Design review of a nanobody against a response regulator receiver protein

The starting design was a 118-residue nanobody, modelled with all three CDR loops and part of its framework against a largely helical surface of a response regulator receiver protein from Desulfovibrionaceae. The structures and binding effects described here are model predictions, and experiments might show otherwise.

Target sequence: MRILVVEDSNTSRMYLQEILKDVTGKETHIGCAASGEEALEKFEERRLAGKGYNLIFMDIILPGIDGLQTLEKIRDIEQKNQTPEDLKSKAIITTALDDATKASRAFFQCEAISYITKPITVEKIQAELNKFGLI

Starting nanobody: QWQLVESGGGLVQAGGSLRLSCTASGFTSDGRVYGWYRQTAGNEREWVAFIIDAGRIFYADSVKGRFTISRDNAKNTVYLQMNSLKPEDTAVYYCATRDRLSTGPASWGQGTPVTVSS

Computed backbone of the complex, before any changes:
């Protein structure tokens, strides 16, 4: 499993990494980005190397382009390169506040699989990953 | 392939009510999200409401308190109850759905027109 964590808070990013290592196991690769622009660079770099991310945790609020704009651009990359449907990255949105318009965009425009409100906990991550058969 | 059929649109006087329905083929449980959007001529589609599950239901500010989204899994149908209708609610209303395990685009209905006269 290859996971990209996109979160501008260093503390939050490290905590989510720790949860993911615990929940998904030691062979999981976890990349990190602190901005949407960095996420796009890392996504494309790994894609070109044939080791693209399967799962993305995307915070909505990011410096520069926001998380939904970032995910839209990731979907554009996948479409442009004719990525097979079963190889497209799965995206889980994380957010500090429940924003109904952004939640709708996440699901219907950005093709997110889940929307998790902060605080992030082991229980929330386990529940969503189990629900989708990712663990 | 998902098929969505909207119904229940029409002409109604301001202050009146309509109930829109959207029936989807193949849906059985927790893996799908449903939404309602609306569109006026020359504008982008505007989000109205969506439902993930019973505990995660969301409304646009412009309809909050007047519209209610619900779903009946046994009938594979999602509803939009529209009360206290205003002329600005006049639009073509679209149902949309996605399987949360799928990364493909949303499936959209054909639209059902709603006209609210003053």
């Amino acid at each position: 499993m290859r996971i990209l964590v996109v979160e501008d808070s260093n503390t939050s990013r490290m905590y989510l990494q720790e949860i993911l290592k615990d929940v998904t196991g030691k062979e999981t690769h976890i990349g990190c980005a602190a901005s949407g622009e960095e996420a796009l660079e890392k996504f494309e770099e790994r894609r070109l190397a044939g080791k693209g991310y399967n799962l993305i945790f995307m915070d909505i609020i990011l410096p520069g382009i926001d998380g939904l704009q970032t995910l839209e651009k990731i979907r554009d990359i996948e479409q442009k390169n004719q990525t097979p449907e079963d190889l497209k990255s799965k995206a889980i949105i994380t957010t500090a506040l429940d924003d109904a318009t952004k939640a709708s965009r996440a699901f219907f425009q950005c093709e997110a699989i889940s929307y998790i409100t902060k605080p992030i906990t082991v229980e929330k991550i386990q529940a969503e990953l189990n629900k989708f058969g990712l663990i | 392939q998902w098929q969505l059929v909207e119904s229940g649109g029409g002409l109604v006087q301001a202050g009146g009510s309509l109930r829109l329905s959207c029936t989807a083929s193949g849906f059985t449980s927790d893996g799908r999200v449903y939404g309602w959007y609306r569109q006026t001529a020359g504008n982008e589609r505007e989000w109205v409401a969506f439902i993930i599950d019973a505990g995660r239901i969301f409304y646009a500010d412009s309809v909050k308190g007047r519209f209610t989204i619900s779903r009946d899994n046994a009938k594979n149908t999602v509803y939009l109850q529209m009360n206290s209708l205003k002329p600005e609610d006049t639009a073509v209303y679209y149902c949309a759905t996605r399987d949360r395990l799928s990364t493909g685009p949303a499936s959209w209905g054909q639209g059902t027109p709603v006209t609210v006269s003053s």

Numbering is sequential along each chain and follows no antibody scheme. The interface centred on the target's Phe107 and Phe108, neighbouring rings on a helix, surrounded by binder Val33, Tyr37, Phe50, Ile52, Ala96, Arg98, Arg100 and Ala106. On one side, binder Trp47 and Phe58 covered the area around target Ala100. Elsewhere, CDR3 reached target Phe132 and a charged patch formed by target Glu85, Lys88, Lys90 and Glu111.

The first mutant combined Gly31Leu in CDR1 with Thr103Val in CDR3, and predicted affinity rose sharply. Gly31 had made no steady contact, whereas leucine lay against target Lys131 and Phe132. Valine gave up the threonine's hydrogen bonds to target Glu85, but stayed against target Lys88 and Lys90 and reached Arg75 and Glu111. Binder Arg100 also gained a hydrogen bond to the backbone of target Ile113. Added nonpolar packing probably helped, although neither replacement was tested alone. This mutant became the working design.

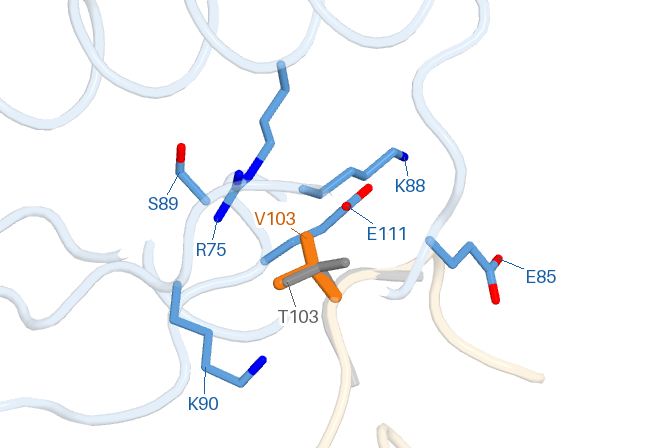
Thr103Val among target Arg75, Glu85, Lys88, Lys90 and Glu111, with the old side chain gray, the new one orange and target residues blue. Only one of the repeated predictions is pictured each time, with dashes for its possible hydrogen bonds; the text counts only contacts that most of the models share.

Phe58Arg in CDR2, paired with Val103Pro, was predicted to impair binding, so the working design stood. Arginine kept the phenylalanine's contacts with target Asp98 and Ala100 and added a salt bridge to the aspartate, while proline lost the valine's contact with target Glu111. The salt bridge may not have made up for removing a ring or constraining the CDR3 backbone.

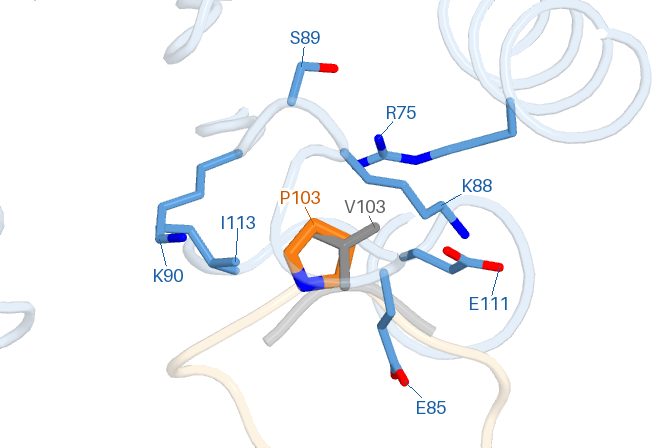
Val103Pro with target Arg75, Lys88, Lys90 and Glu111.

With Ser102Arg and Gly104Arg in CDR3, computed binding went up. The serine had only grazed target Ile113, and the glycine had made a backbone hydrogen bond to target Glu111. Both arginines instead formed salt bridges with target Glu85, suggesting that positive charge suited this acidic spot. Binder Trp47 also gained a hydrogen bond to target Thr101. Both replacements were carried forward.

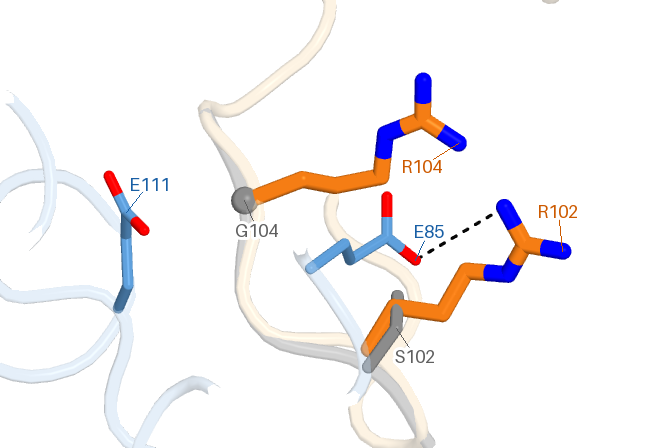
Ser102Arg and Gly104Arg beside target Glu85 and Glu111.

Combining Phe58Asn with Pro105Phe made predicted affinity fall steeply, and neither was kept. Phe58 had rested on target Asp98 and Ala100, while Pro105 in CDR3 had scarcely met target Glu111. The mutant could not be placed reliably on the target, so lost aromatic packing and an altered loop shape remained only possible causes.

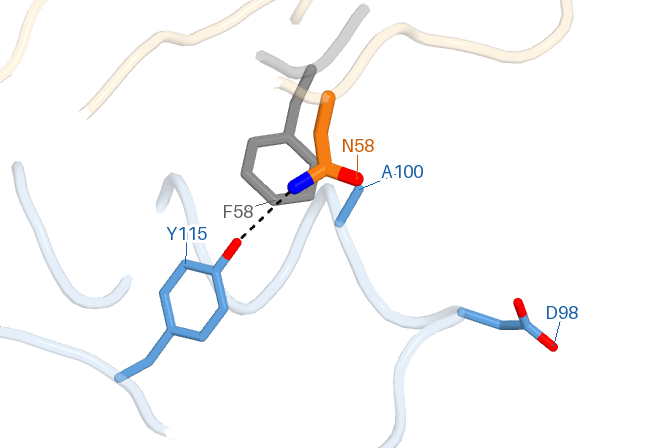
Phe58Asn with target Asp98, Ala100 and Tyr115.

Ala106Gln, late in CDR3, gave much lower predicted affinity than the working design and was dropped. Glutamine pressed against target Phe108, which the alanine had only brushed in that design. However, binder Ala96 lost contact with the same ring, and binder Tyr37 and Trp47 lost their hydrogen bonds to target Ser104 and Thr101. The longer side chain seemed to crowd the centre of the interface.

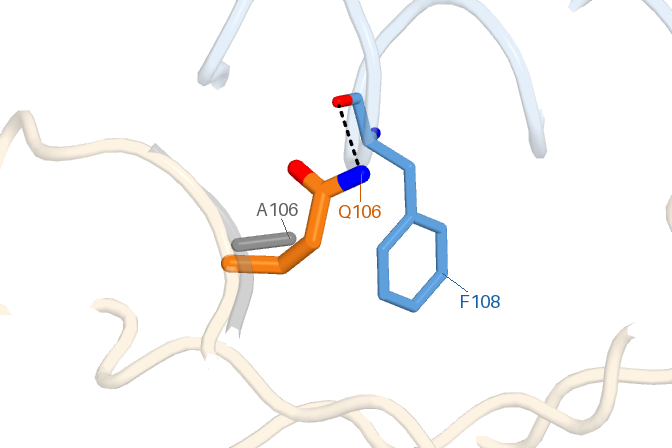
Ala106Gln next to target Phe108.

The CDR1 replacements Tyr34Ile and Gly35Ile were predicted to impair binding severely and were set aside. Position 34 stayed at the fringe of target Phe108, while Ile35 made fuller contact with that ring than glycine had. Binder Tyr37 lost both its packing on target Phe108 and its hydrogen bond to target Ser104, as though the added bulk had displaced it. The loss of Tyr34 could also have contributed.

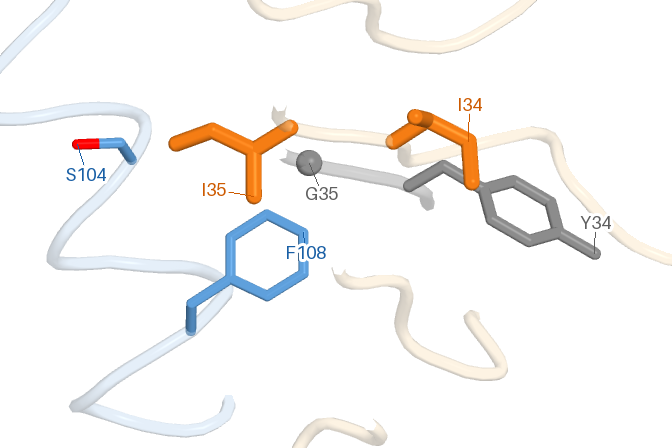
Tyr34Ile and Gly35Ile with target Ser104 and Phe108.

For Tyr34Phe alone, computed binding went down sharply, and the tyrosine was retained. Both rings made only marginal contact with target Phe108, so direct contacts did not explain the result. Elsewhere, binder Leu31 left target Lys131, binder Arg100 left target Phe107, and binder Arg102 lost its salt bridge. The hydroxyl may have helped support the nanobody's loops.

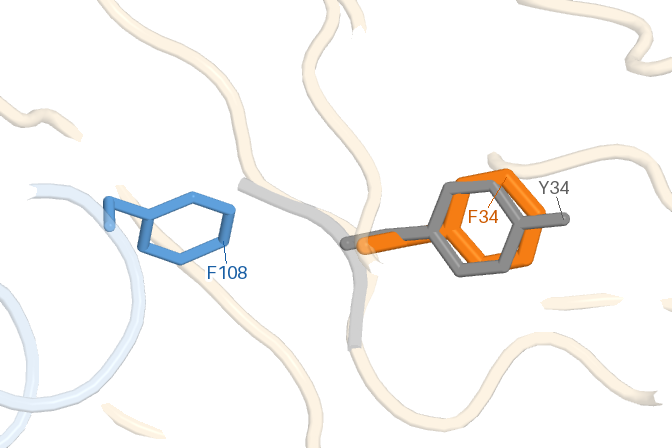
Tyr34Phe near target Phe108.

Phe58Tyr together with Arg98Trp greatly decreased predicted affinity, leaving the working design unchanged. Tyrosine preserved the packing at position 58 and added a hydrogen bond to target Asp98. In CDR3, tryptophan spread over target Phe107, Phe108, Glu111, Ala112 and Ile113, but lacked the arginine's hydrogen bonds to the backbone of target Phe107 and Ala112. Arginine can donate to several carbonyls at once, and broader packing was probably a poor substitute, though the two replacements were not separated.

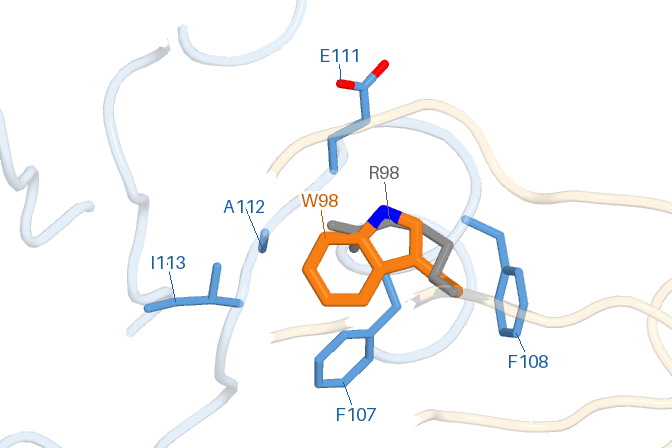
Arg98Trp among target Phe107, Phe108, Glu111, Ala112 and Ile113.

A mutant carrying Arg100Gly and Leu101Tyr in CDR3 had lower predicted affinity and was not adopted. Glycine removed a positive charge close to target Lys131, but also gave up packing on target Phe107 and Phe132 and the hydrogen bond to target Ile113. Tyrosine lay on target Phe132, as leucine had. The lost contacts and a looser loop plausibly outweighed any relief from repulsion, particularly as binder Arg32 now sat near the same lysine.

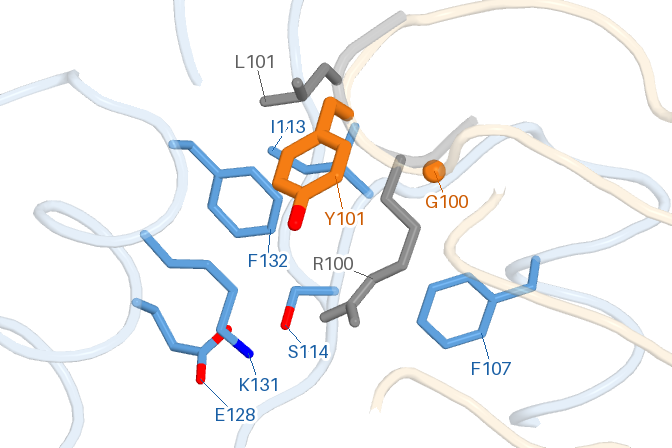
Arg100Gly and Leu101Tyr with target Phe107, Ile113, Lys131 and Phe132.

Thr97Phe, at the base of CDR3, was predicted to improve binding and joined the working design. Neither side chain had much contact with target Phe108, and the differences appeared farther along the loop. The backbones of binder Val103 and Arg104 gained hydrogen bonds to target Lys88 and Glu111, respectively, and binder Pro105 settled against that glutamate, although Val103 left target Arg75. The ring may have acted indirectly by adjusting how CDR3 sat.

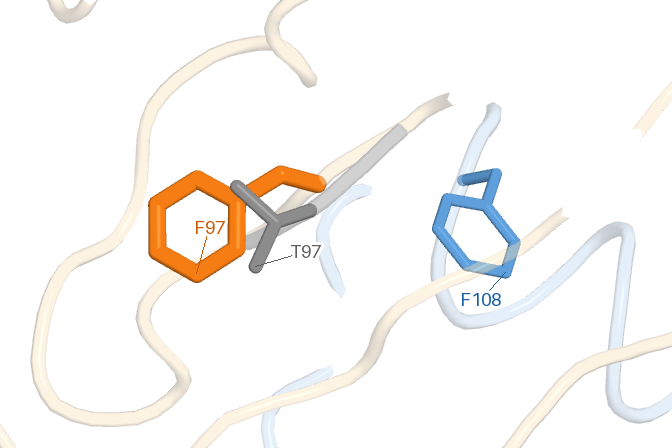
Thr97Phe near target Phe108.

When Arg98Leu and Arg100Lys were introduced together, predicted affinity fell far below that of the working design, and both arginines stayed. They had supplied hydrogen bonds to the target backbone at Phe107, Ala112 and Ile113. No dependable arrangement of the mutant complex emerged, but leucine's side chain cannot form such bonds, which offered one likely reason.

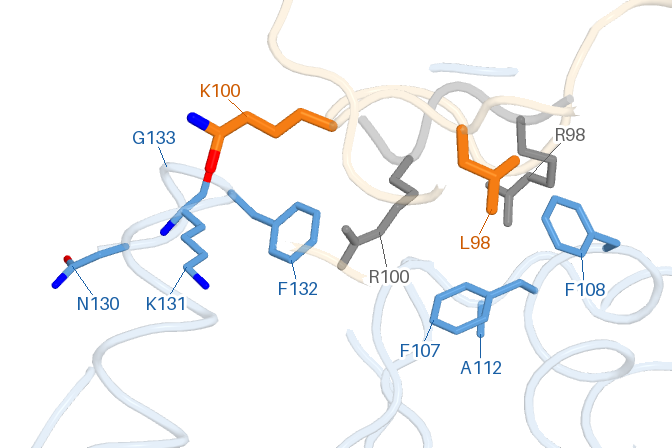
Arg98Leu and Arg100Lys with target Phe107, Phe108, Ala112, Lys131 and Phe132.

Ala106Tyr brought a large decrease in predicted affinity and was discarded. The alanine in the working design sat directly against target Phe108, whereas the mutant's position on the target was too uncertain to assign contacts. Taken with the glutamine result, this suggested room for only a small side chain.

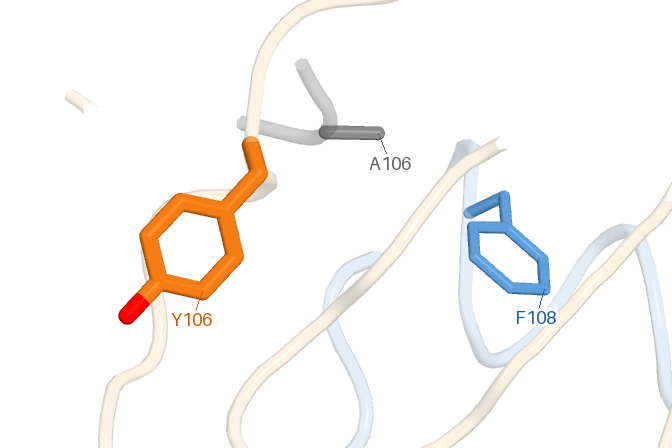
Ala106Tyr next to target Phe108.

After Phe50Gly in CDR2, computed binding went down substantially, so the phenylalanine remained. Its ring had spanned target Ala100, Ala103, Ser104 and Phe108, while glycine hardly reached even the last of these. The hydrogen bonds from binder Tyr37 and Trp47 also disappeared. Removing the ring probably left a hollow against the helix, which a new salt bridge from binder Arg56 to target Asp98 did not offset.

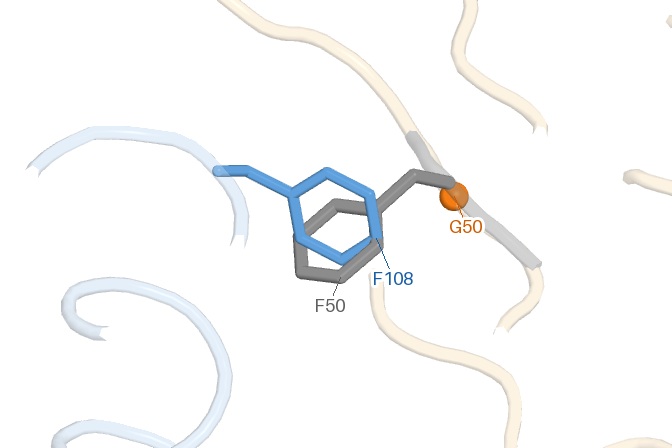
Phe50Gly near target Phe108, with the old binder laid onto the new pose.

The pairing of Arg102Asn and Val103Gly was predicted to impair binding greatly and went no further. Arginine had leaned on target Glu85, and valine had packed against target Lys88 and Lys90, with a backbone hydrogen bond to the former. Their smaller successors made only glancing contacts, and binder Arg104 lost its backbone bond to target Glu111. This stretch of CDR3 appeared to need enough side chain to stay seated.

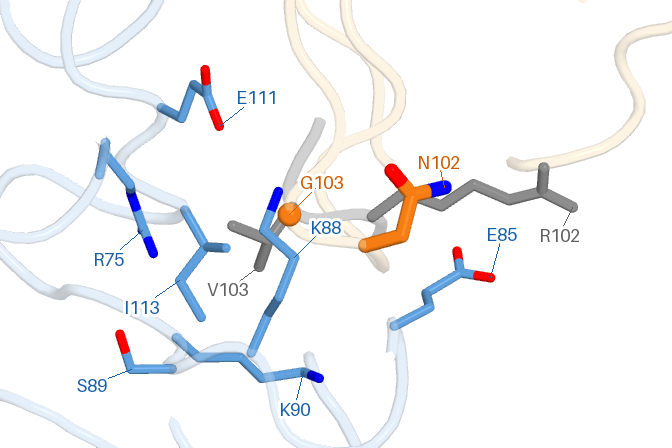
Arg102Asn and Val103Gly with target Glu85, Lys88, Lys90 and Glu111.

With Ile52Gln in CDR2 and Val103Leu, predicted affinity decreased, and neither replacement was taken up. Glutamine still met target Phe107, and leucine kept the valine's contacts while adding a backbone hydrogen bond to target Glu85. However, binder Arg104 and Pro105 lost their hold on target Glu111, and binder Trp47 its bond to target Thr101. A polar group beside the aromatic ring or a shift in CDR3 could have been responsible.

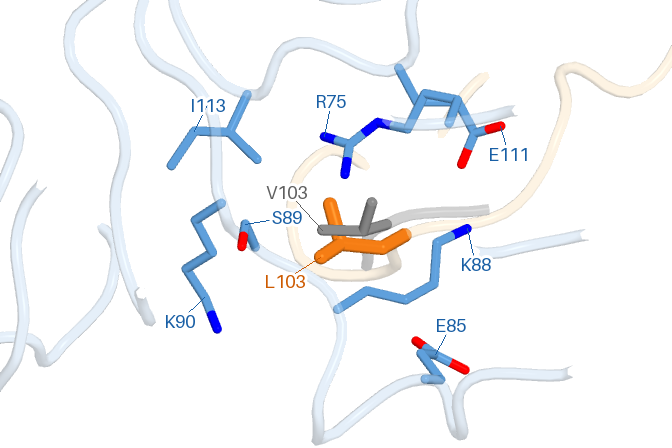
Val103Leu among target Glu85, Lys88, Lys90 and Glu111.

Arg100Lys combined with Val103Tyr left predicted affinity much lower, and the working design was kept. Lysine preserved the hydrogen bond to target Ile113 but not the arginine's contact with target Phe107. Tyrosine lay against target Glu85, Lys90 and Ile113, giving up the valine's packing and backbone bond at target Lys88. Binder Arg104 and Pro105 again lost their contacts with target Glu111, hinting that larger residues at position 103 disturbed the loop, though the lysine may have shared the cost.

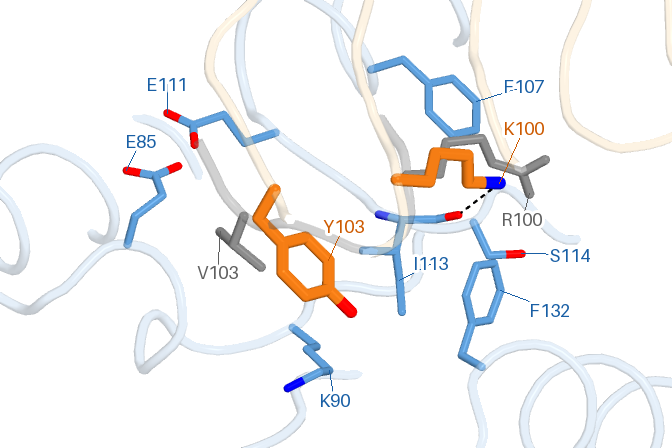
Arg100Lys and Val103Tyr with target Glu85, Lys90, Phe107, Ile113 and Phe132.

The best design in the series carried Gly31Leu, Thr97Phe, Ser102Arg, Thr103Val and Gly104Arg. Its predicted affinity was far higher than that of the start, and its interface was modelled with confidence.

Final nanobody: QWQLVESGGGLVQAGGSLRLSCTASGFTSDLRVYGWYRQTAGNEREWVAFIIDAGRIFYADSVKGRFTISRDNAKNTVYLQMNSLKPEDTAVYYCAFRDRLRVRPASWGQGTPVTVSS

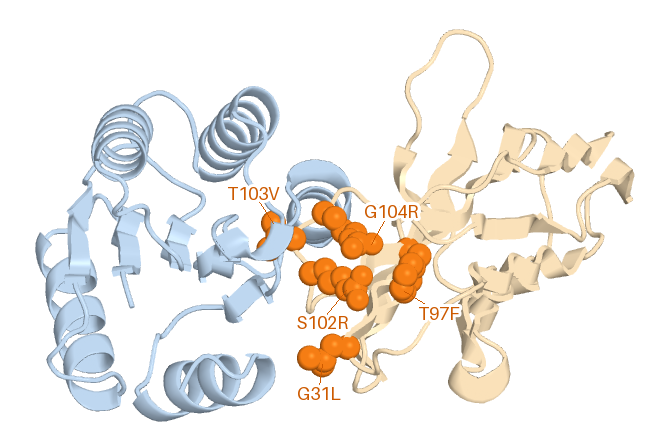
The whole final complex, with the target pale blue, the binder pale orange and the side chains that differ from the start as orange spheres.

Overall, the predictions favored a close hydrophobic fit around the target helix bearing Phe107 and Phe108. On the binder, this meant aromatic residues at 37, 47, 50 and 58, aliphatic ones at 33 and 52, and small ones at 35, 96 and 106, with Tyr37 and Trp47 also supplying hydrogen bonds. Around that core, they favored leucines at 31 and 101 against target Phe132, arginines at 98 and 100 bonded to the target backbone, arginines at 102 and 104 beside target Glu85, and a compact valine at 103 against target Lys88 and Lys90. Binder Tyr34 and Phe97 mattered despite having little contact with the target. Only positions 34, 50, 97 and 106 were tested singly, so the other preferences rested on paired replacements or on contacts alone.

The predictions argued against adding bulk at binder positions 35 and 106, removing the Phe50 ring or the Tyr34 hydroxyl, and trading away the arginines' bonds to the target backbone. An extra contact or salt bridge was often not enough to raise predicted affinity when established interactions were lost along with it.